The starting design is a nanobody modelled against a transposase IS200-like domain-containing protein from the DPANN group. It lies across target strands and helices, touching them with CDR2, CDR3 and part of its framework.

Target sequence: METKYKHYRNSVGNGLRNVQITTKCRYRMMRKERIATYCKVSIEEACKKHKIEIVILKVLPEHSHLMVDIPRTMSDSKLMQILKGLSAFILFRLCPNLRKRYPKGHFWSDGYFCEGVGVNDFEKVYNYIEKQEEHHGLA

Starting nanobody: EVQLVESGGGLVQPGGSLTLSCAASGFTFSINAMAWYRQAPGKKRELVAFIRRNGNTNYMDSVKGRFTISRDNAKNSVYLQMNSLRAEDTAVYYCAAFSYRLQRRSWGQGTLVTVSS

The two are predicted to dock like this:
């Protein structure tokens, strides 16, 4: 579940997706609780704007891992534009000082992981996300 | 404190029907996904049916067409209608809440369903 390579899968009959996005250059910006909170809120707001239901969301020092349910008309490509692009846009509005680190506005790395979640795989995926400790490097 | 109380389990003959109920308290029910799981003796606990806050559902393949998960947000309750029961459906059935706020699942105590002649 921690693989970094892209997976594309048509999710016939369900909208559940296992998603991981990583900060640009894997900077540990979200090690700081204040930044992690802004990131969480930004992802939540981006999802709310597009009727994406978040099942579980973990914000770790250098990546975010989540399971979402997307509308049946939404492609995986569109989901990723929202999760990476719109969330970053909202994040920079909430925390403008981040522009000093990211002057071109690219908070998230270009790569991502997105895979459909079937019922048979649900338990493994959910357990994996649930057990991740959000501020791993801080303890 | 999240509390989930299952009821409706019992002994039923193959081909019969049961309705399981789960009363929830201690959290905002309407904004959380809910599920039914089951665990037969000697087996891992497995997801049976999953219902999101938006009403979308998923079912394990072996129960599709026979089981229906539903929710009543006004009663803070989730239900599992089980029809055409088979011996392999014998298990302890657990209600689960996917607490977004707590970043974890909460579990009920379980209710036993036995399908036997």
């Amino acid at each position: 579940m921690e693989t970094k390579y892209k997976h594309y899968r048509n999710s016939v009959g369900n909208g559940l997706r296992n998603v991981q996005i990583t900060t640009k250059c894997r900077y540990r910006m979200m090690r700081k609780e204040r930044i992690a909170t802004y990131c969480k809120v930004s992802i939540e707001e981006a999802c709310k704007k597009h009727k994406i239901e978040i099942v579980i969301l973990k914000v770790l020092p250098e990546h975010s891992h989540l399971m979402v349910d997307i509308p049946r008309t939404m492609s995986d490509s569109k989901l990723m534009q929202i999760l990476k692009g719109l969330s970053a846009f909202i994040l920079f509005r909430l925390c403008p000082n981040l522009r000093k680190r990211y002057p071109k506005g690219h908070f998230w790395s270009d790569g991502y992981f997105c895979e459909g979640v079937g019922v048979n795989d649900f338990e493994k995926v959910y357990n994996y996300i649930e057990k991740q400790e959000e501020h791993h490097g801080l303890a | 404190e999240v509390q989930l109380v299952e009821s409706g389990g019992g002994l039923v003959q193959p081909g019969g029907s049961l309705t399981l109920s789960c009363a929830a308290s201690g959290f905002t029910f309407s904004i959380n996904a809910m599920a039914w799981y089951r665990q037969a003796p000697g087996k891992k606990r497995e997801l049976v049916a999953f219902i999101r806050r938006n009403g979308n559902t998923n079912y394990m393949d072996s129960v599709k067409g026979r089981f229906t998960i539903s929710r009543d947000n006004a009663k803070n309750s989730v239900y599992l209608q089980m029809n055409s029961l088979r011996a392999e459906d014998t298990a302890v059935y657990y209600c689960a809440a996917f607490s977004y706020r707590l970043q974890r699942r909460s579990w009920g105590q379980g209710t036993l369903v036995t399908v036997s002649s």

All structures and binding outcomes here come from computation, not experiment. Residues are numbered sequentially along each chain, not by an antibody scheme.

CDR2 faces the target's acidic E53 and D69, while CDR3 reaches its E44, E123 and E130. The binder's L47, F50 and F98 gather around target F122, and framework Y37 hydrogen-bonds to target E123. This design is the first reference, meaning the best so far, from which each variant is made.

What happens with Y100N+R105Y? Binder Y100 hydrogen-bonds to target E44 and touches I54, while R105 forms salt bridges with target E123 and E130. The variant is predicted to bind far more weakly and cannot be placed reliably. Losing a positive charge between acidic residues may contribute, though the mutations cannot be separated.

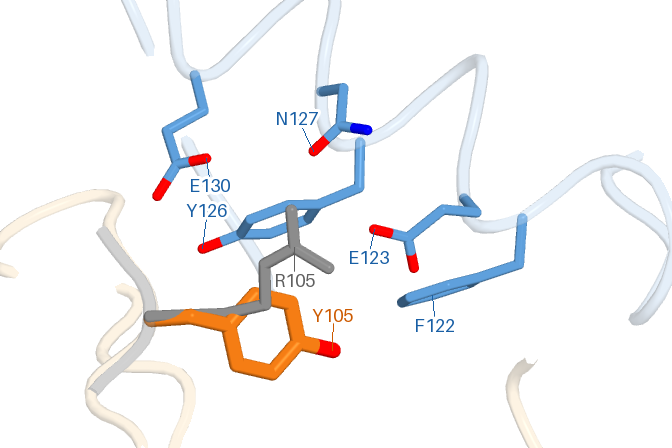
R105Y is overlaid on the reference pose near target E123, Y126 and E130, with the old side chain gray, the new one orange and target residues blue. Only one of the repeated predictions is pictured each time, with dashes for its possible hydrogen bonds; the discussion ignores those that don't recur across predictions.

How does R52H+R105L fare? Binder R52 pairs with target D69 and rests against L16 and E53, while R105 pairs with the helical glutamates. Predicted affinity falls sharply. No dependable pose emerges, plausibly because neither replacement offers arginine's reach or steady charge.

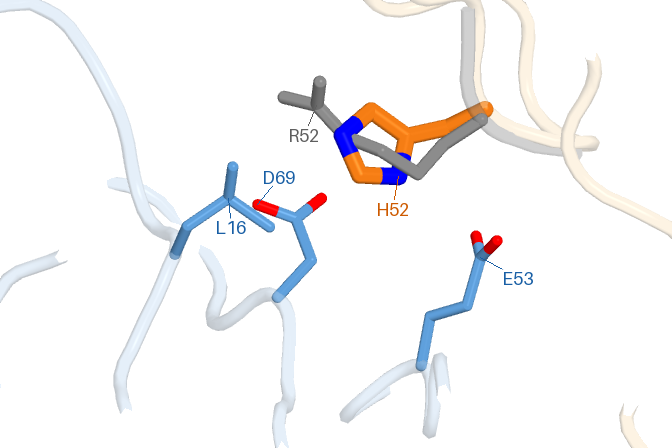
R52H is overlaid on the reference pose beside target L16, E53 and D69.

What about N54D+Y100A? Binder N54 hydrogen-bonds to target E53 and D69, and Y100 meets target E44 and I54. This variant comes out far behind in the prediction. A100 still touches target I54, but D54 only grazes target E53, and binder N56 loses its bond to D69. Aspartate is probably repelled by this acidic patch.

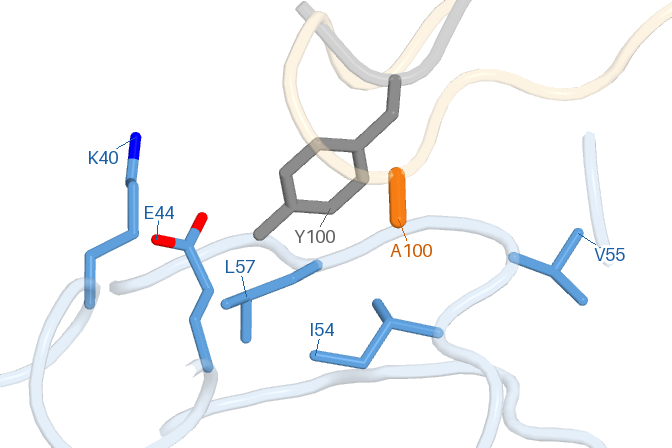
Y100A is shown with target E44, I54 and L57.

Where does F50L+R105L land? Binder F50 nestles among target L16, V55 and F122, and R105 lies along target Y126 as it reaches the glutamates. Predicted binding is much weaker, with no trustworthy placement. Leucine may fill less of the hydrophobic patch, and it cannot form salt bridges.

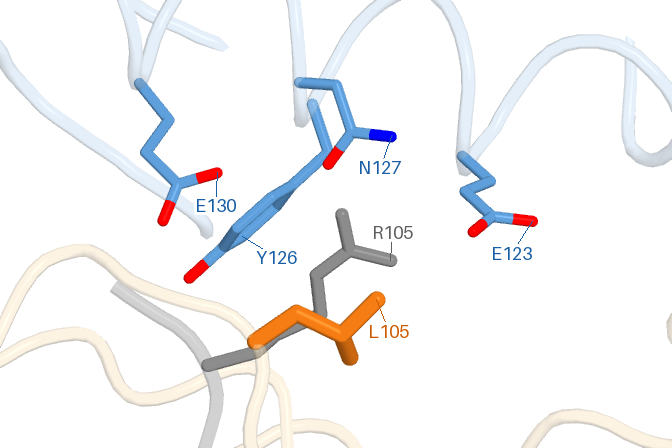
R105L appears beside target E123, Y126, N127 and E130.

What does F98L+Y100F do? Binder F98 sits against target F122 and Y126, and Y100 hydrogen-bonds to target E44. Predicted affinity falls steeply, and the pose is uncertain. The variant lacks a ring at one site and a hydroxyl at the other, but there are no contacts to explain so large an effect.

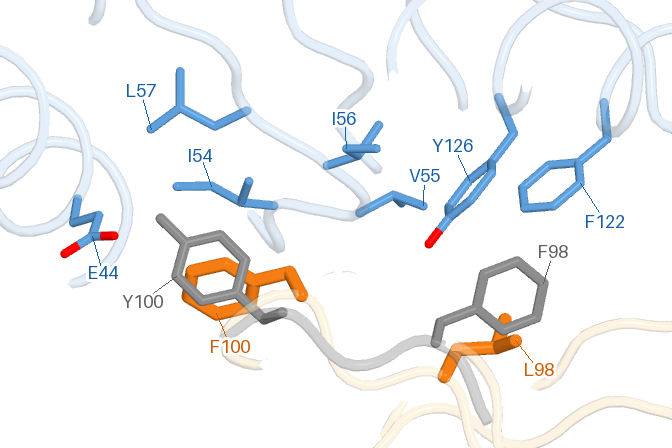
F98L+Y100F is drawn with target E44, I54, F122 and Y126.

And F98H+R105S? The original side chains both touch target Y126, and R105 also hydrogen-bonds to target N127. The prediction puts this variant far behind, without a settled pose. Smaller polar residues probably give up both hydrophobic contact and charge pairing along the helix.

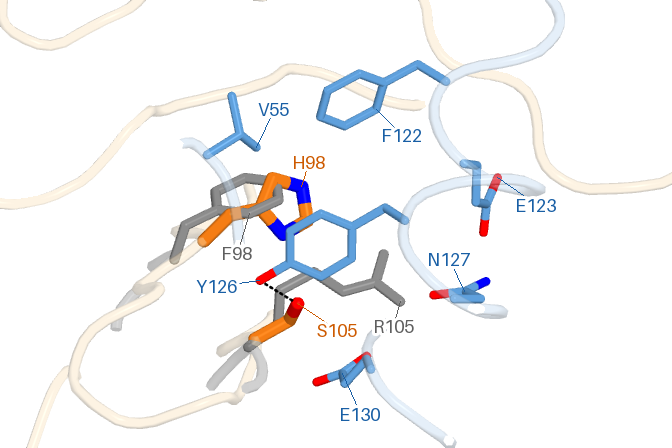
F98H+R105S is shown near target F122, E123, Y126 and E130.

What follows from R53G+R104E? Binder R53 touches target E53 and bonds to it through the backbone, while R104 leans on target E130. The variant is predicted to bind more weakly. G53 keeps the backbone bond, but E104 scarcely reaches target Y126 and E130. A negative charge near E130 is a plausible cost, as is glycine's flexibility.

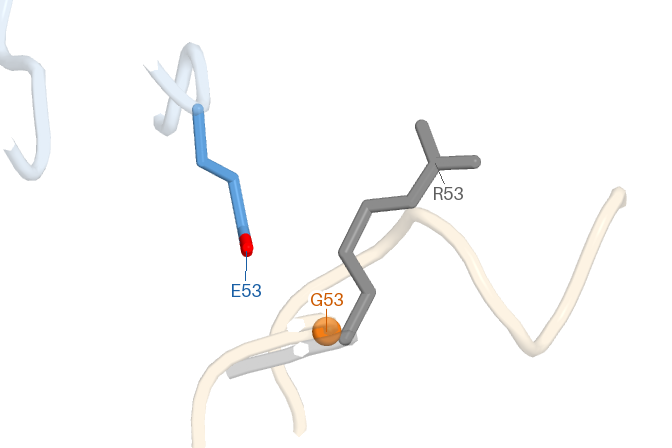
R53G is shown next to target E53.

How does the target take F50R+Y100R? Binder F50 covers target L16, V55 and F122, and Y100 contacts target E44 and I54. Predicted affinity falls. R50 forms salt bridges with target E53 and D69 and still touches F122, but R100 finds no stable partner, and binder R53 lets go of target E53. New charge pairs apparently need not repay the contacts given up.

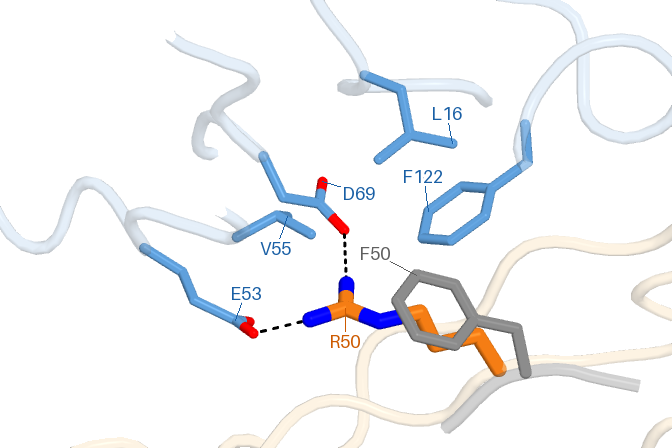
F50R appears among target L16, E53, V55, D69 and F122.

What comes of A33P+F98N? Binder A33, in CDR1, only brushes target E53, whereas F98 presses against target F122 and Y126. The variant comes out far behind in the prediction, with no reliable pose. Proline might distort the backbone, or asparagine might be too polar for the aromatic patch.

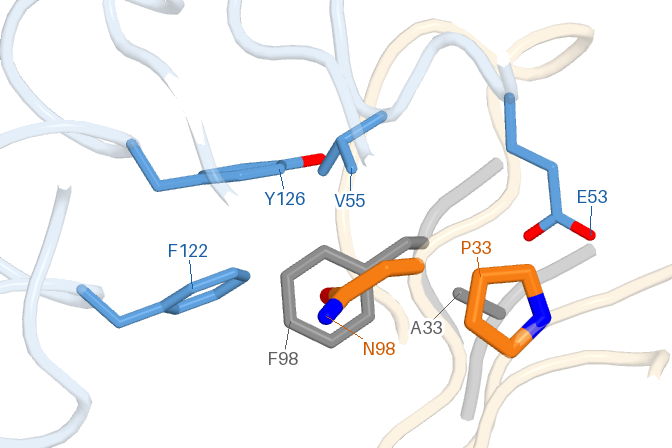
A33P+F98N is drawn with target E53, V55, F122 and Y126.

Which way does Y59D+R104G go? Binder Y59 makes glancing contact with target V119, and R104 rests on target E130. Predicted affinity falls a long way, and placement is uncertain. These modest contacts hardly explain that, although both mutations make the binder more negative against an acidic surface.

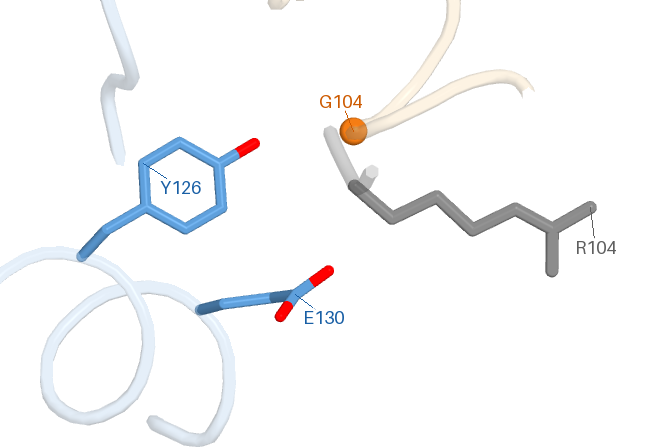
R104G is shown beside target Y126 and E130.

What would you expect from N54K+F98M? Binder N54 bonds to target E53 and D69, and F98 meets the target's aromatic patch. This variant is predicted to bind far more weakly. M98 retains contact with target F122 and Y126, but K54 sits near the target's positive K51, and the bonds N54 made are gone. Binder N56 also loses target D69, so disruption around CDR2 is a possible cause.

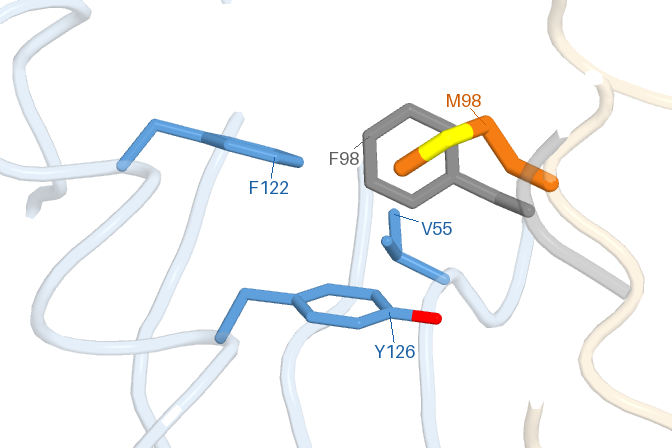
F98M appears with target V55, F122 and Y126.

How about N54R+Q103G? Binder N54 has those same bonds, and Q103 hydrogen-bonds to the backbone of target L57. Predicted affinity rises, and this variant becomes the reference. R54 lies against target K51 and E53, keeping the backbone bond to E53 and adding a salt bridge. G103 makes little contact, but Y100 now also touches target V55 and I56. Arginine may engage E53 better than lysine did, and glycine may let CDR3 settle closer.

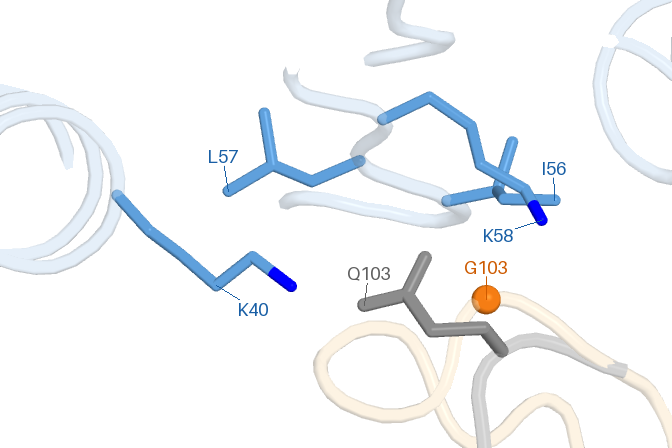
Q103G is shown near target K40, I56, L57 and K58.

What does N56R+Y100A bring? Binder N56 hydrogen-bonds to target D69, while Y100 spans target E44, I54, V55 and I56 and pairs backbone to backbone with L57. The variant is predicted to bind more tightly, and both mutations carry forward. R56 forms a salt bridge with target D69 and bonds to the backbones of N14 and I70, despite target R72 nearby. A100 keeps I54 and the L57 bond, and binder R101 settles against target E44. Since Y100A also appeared in a losing variant, its effect may depend on its neighbours, or R56 may supply the gain.

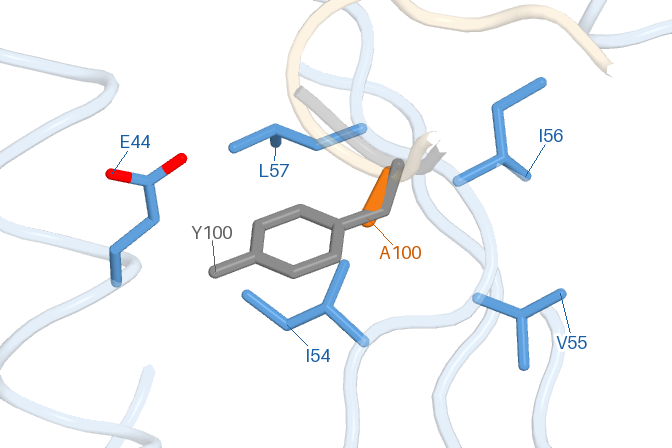
Y100A is drawn with target E44, I54, V55, I56 and L57.

Where does R56N+A100W lead? Binder R56 engages target N14, D69 and I70, and A100 meets target I54 and L57. The variant comes out behind in the prediction. N56 offers only a hydrogen bond to D69. W100 touches target E44, I54, V55 and L57, but the backbone bond disappears, as does binder R101's packing against E44. Added bulk seems not to compensate for these losses.

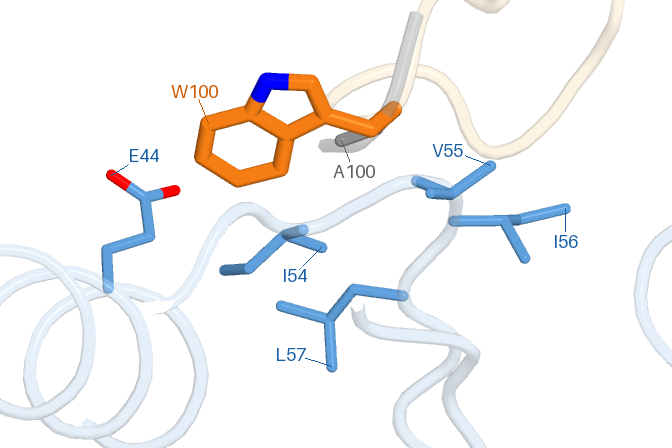
A100W appears beside target E44, I54, V55 and L57.

What is the effect of A100Y+G103D? Binder A100 and G103 use their backbones to bond with target L57 and K58, respectively. Predicted affinity falls. Y100 touches target E44, I54 and I56, and D103 pairs with target K40 but approaches the negative E133. The old backbone bonds vanish, and binder R101 and R104 lose contacts, suggesting that the larger residues displace the loop.

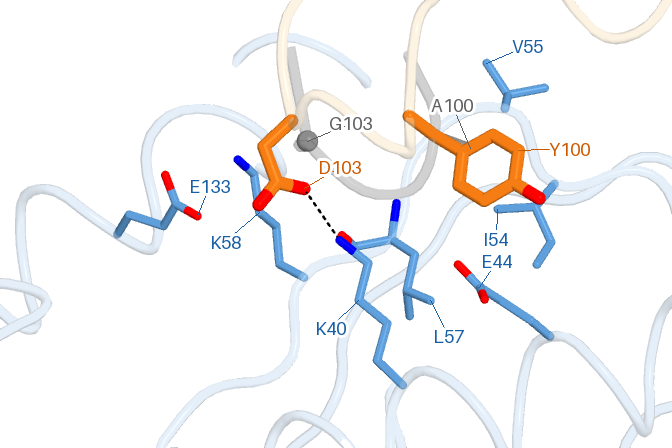
A100Y+G103D is shown with target K40, E44, L57, K58 and E133.

How does R53A+F98L compare? Binder R53 contacts target E53, and F98 touches target V55, F122 and Y126. This variant comes out ahead in the prediction and becomes the reference. A53 preserves the packing and backbone bond with E53, and L98 still meets F122 and Y126, so smaller side chains appear sufficient. Yet binder F50 loses target V55 and R54 loses its salt bridge, leaving the gain unexplained by contacts.

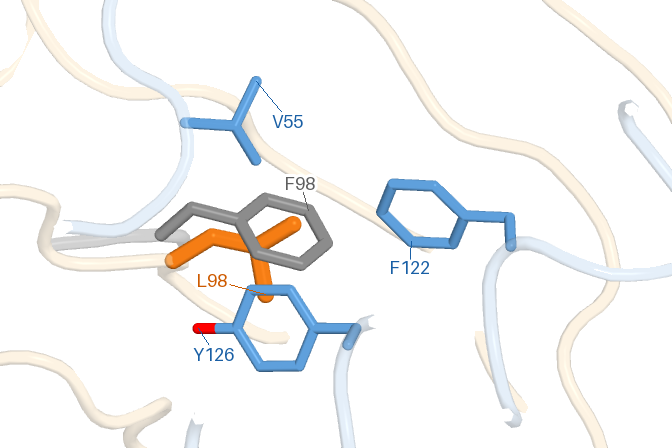
F98L is drawn beside target V55, F122 and Y126.

The best design overall carries R53A+N54R+N56R+F98L+Y100A+Q103G. It has a confidently modelled interface and is predicted to bind far more tightly than the starting design.

Final nanobody: EVQLVESGGGLVQPGGSLTLSCAASGFTFSINAMAWYRQAPGKKRELVAFIRARGRTNYMDSVKGRFTISRDNAKNSVYLQMNSLRAEDTAVYYCAALSARLGRRSWGQGTLVTVSS

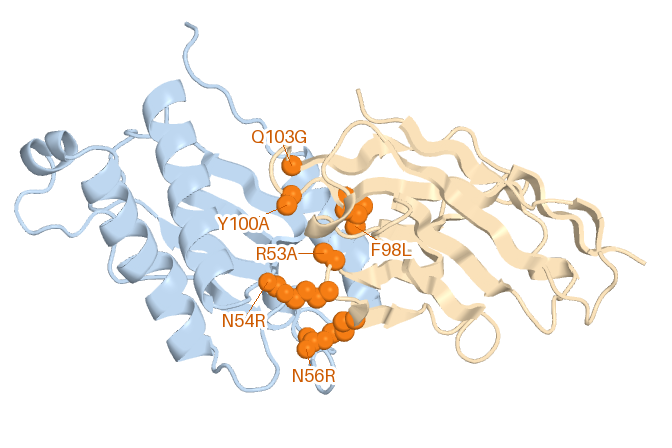
The whole final complex shows the target in pale blue and the binder in pale orange, with side chains that differ from the start as orange spheres.

For this target, the predictions favor arginines facing acidic residues: binder R52 and R56 at target D69, R101 at E44, R104 at E130, and R105 between E123 and E130. Arginine also appears preferable to lysine or aspartate at binder position 54. Around target L16, F122 and Y126 they favor hydrophobic side chains, supplied by binder L47, F50 and L98, with Y37 bonding to E123 alongside. Small residues suit binder positions 53, 100 and 103, where the backbone makes the hydrogen bonds.

The predictions argue against adding acidic residues, replacing binder R105, putting polar side chains at positions 50 or 98, or restoring bulk at 100 and 103. Because mutations always come in pairs here, each single-position preference remains an inference.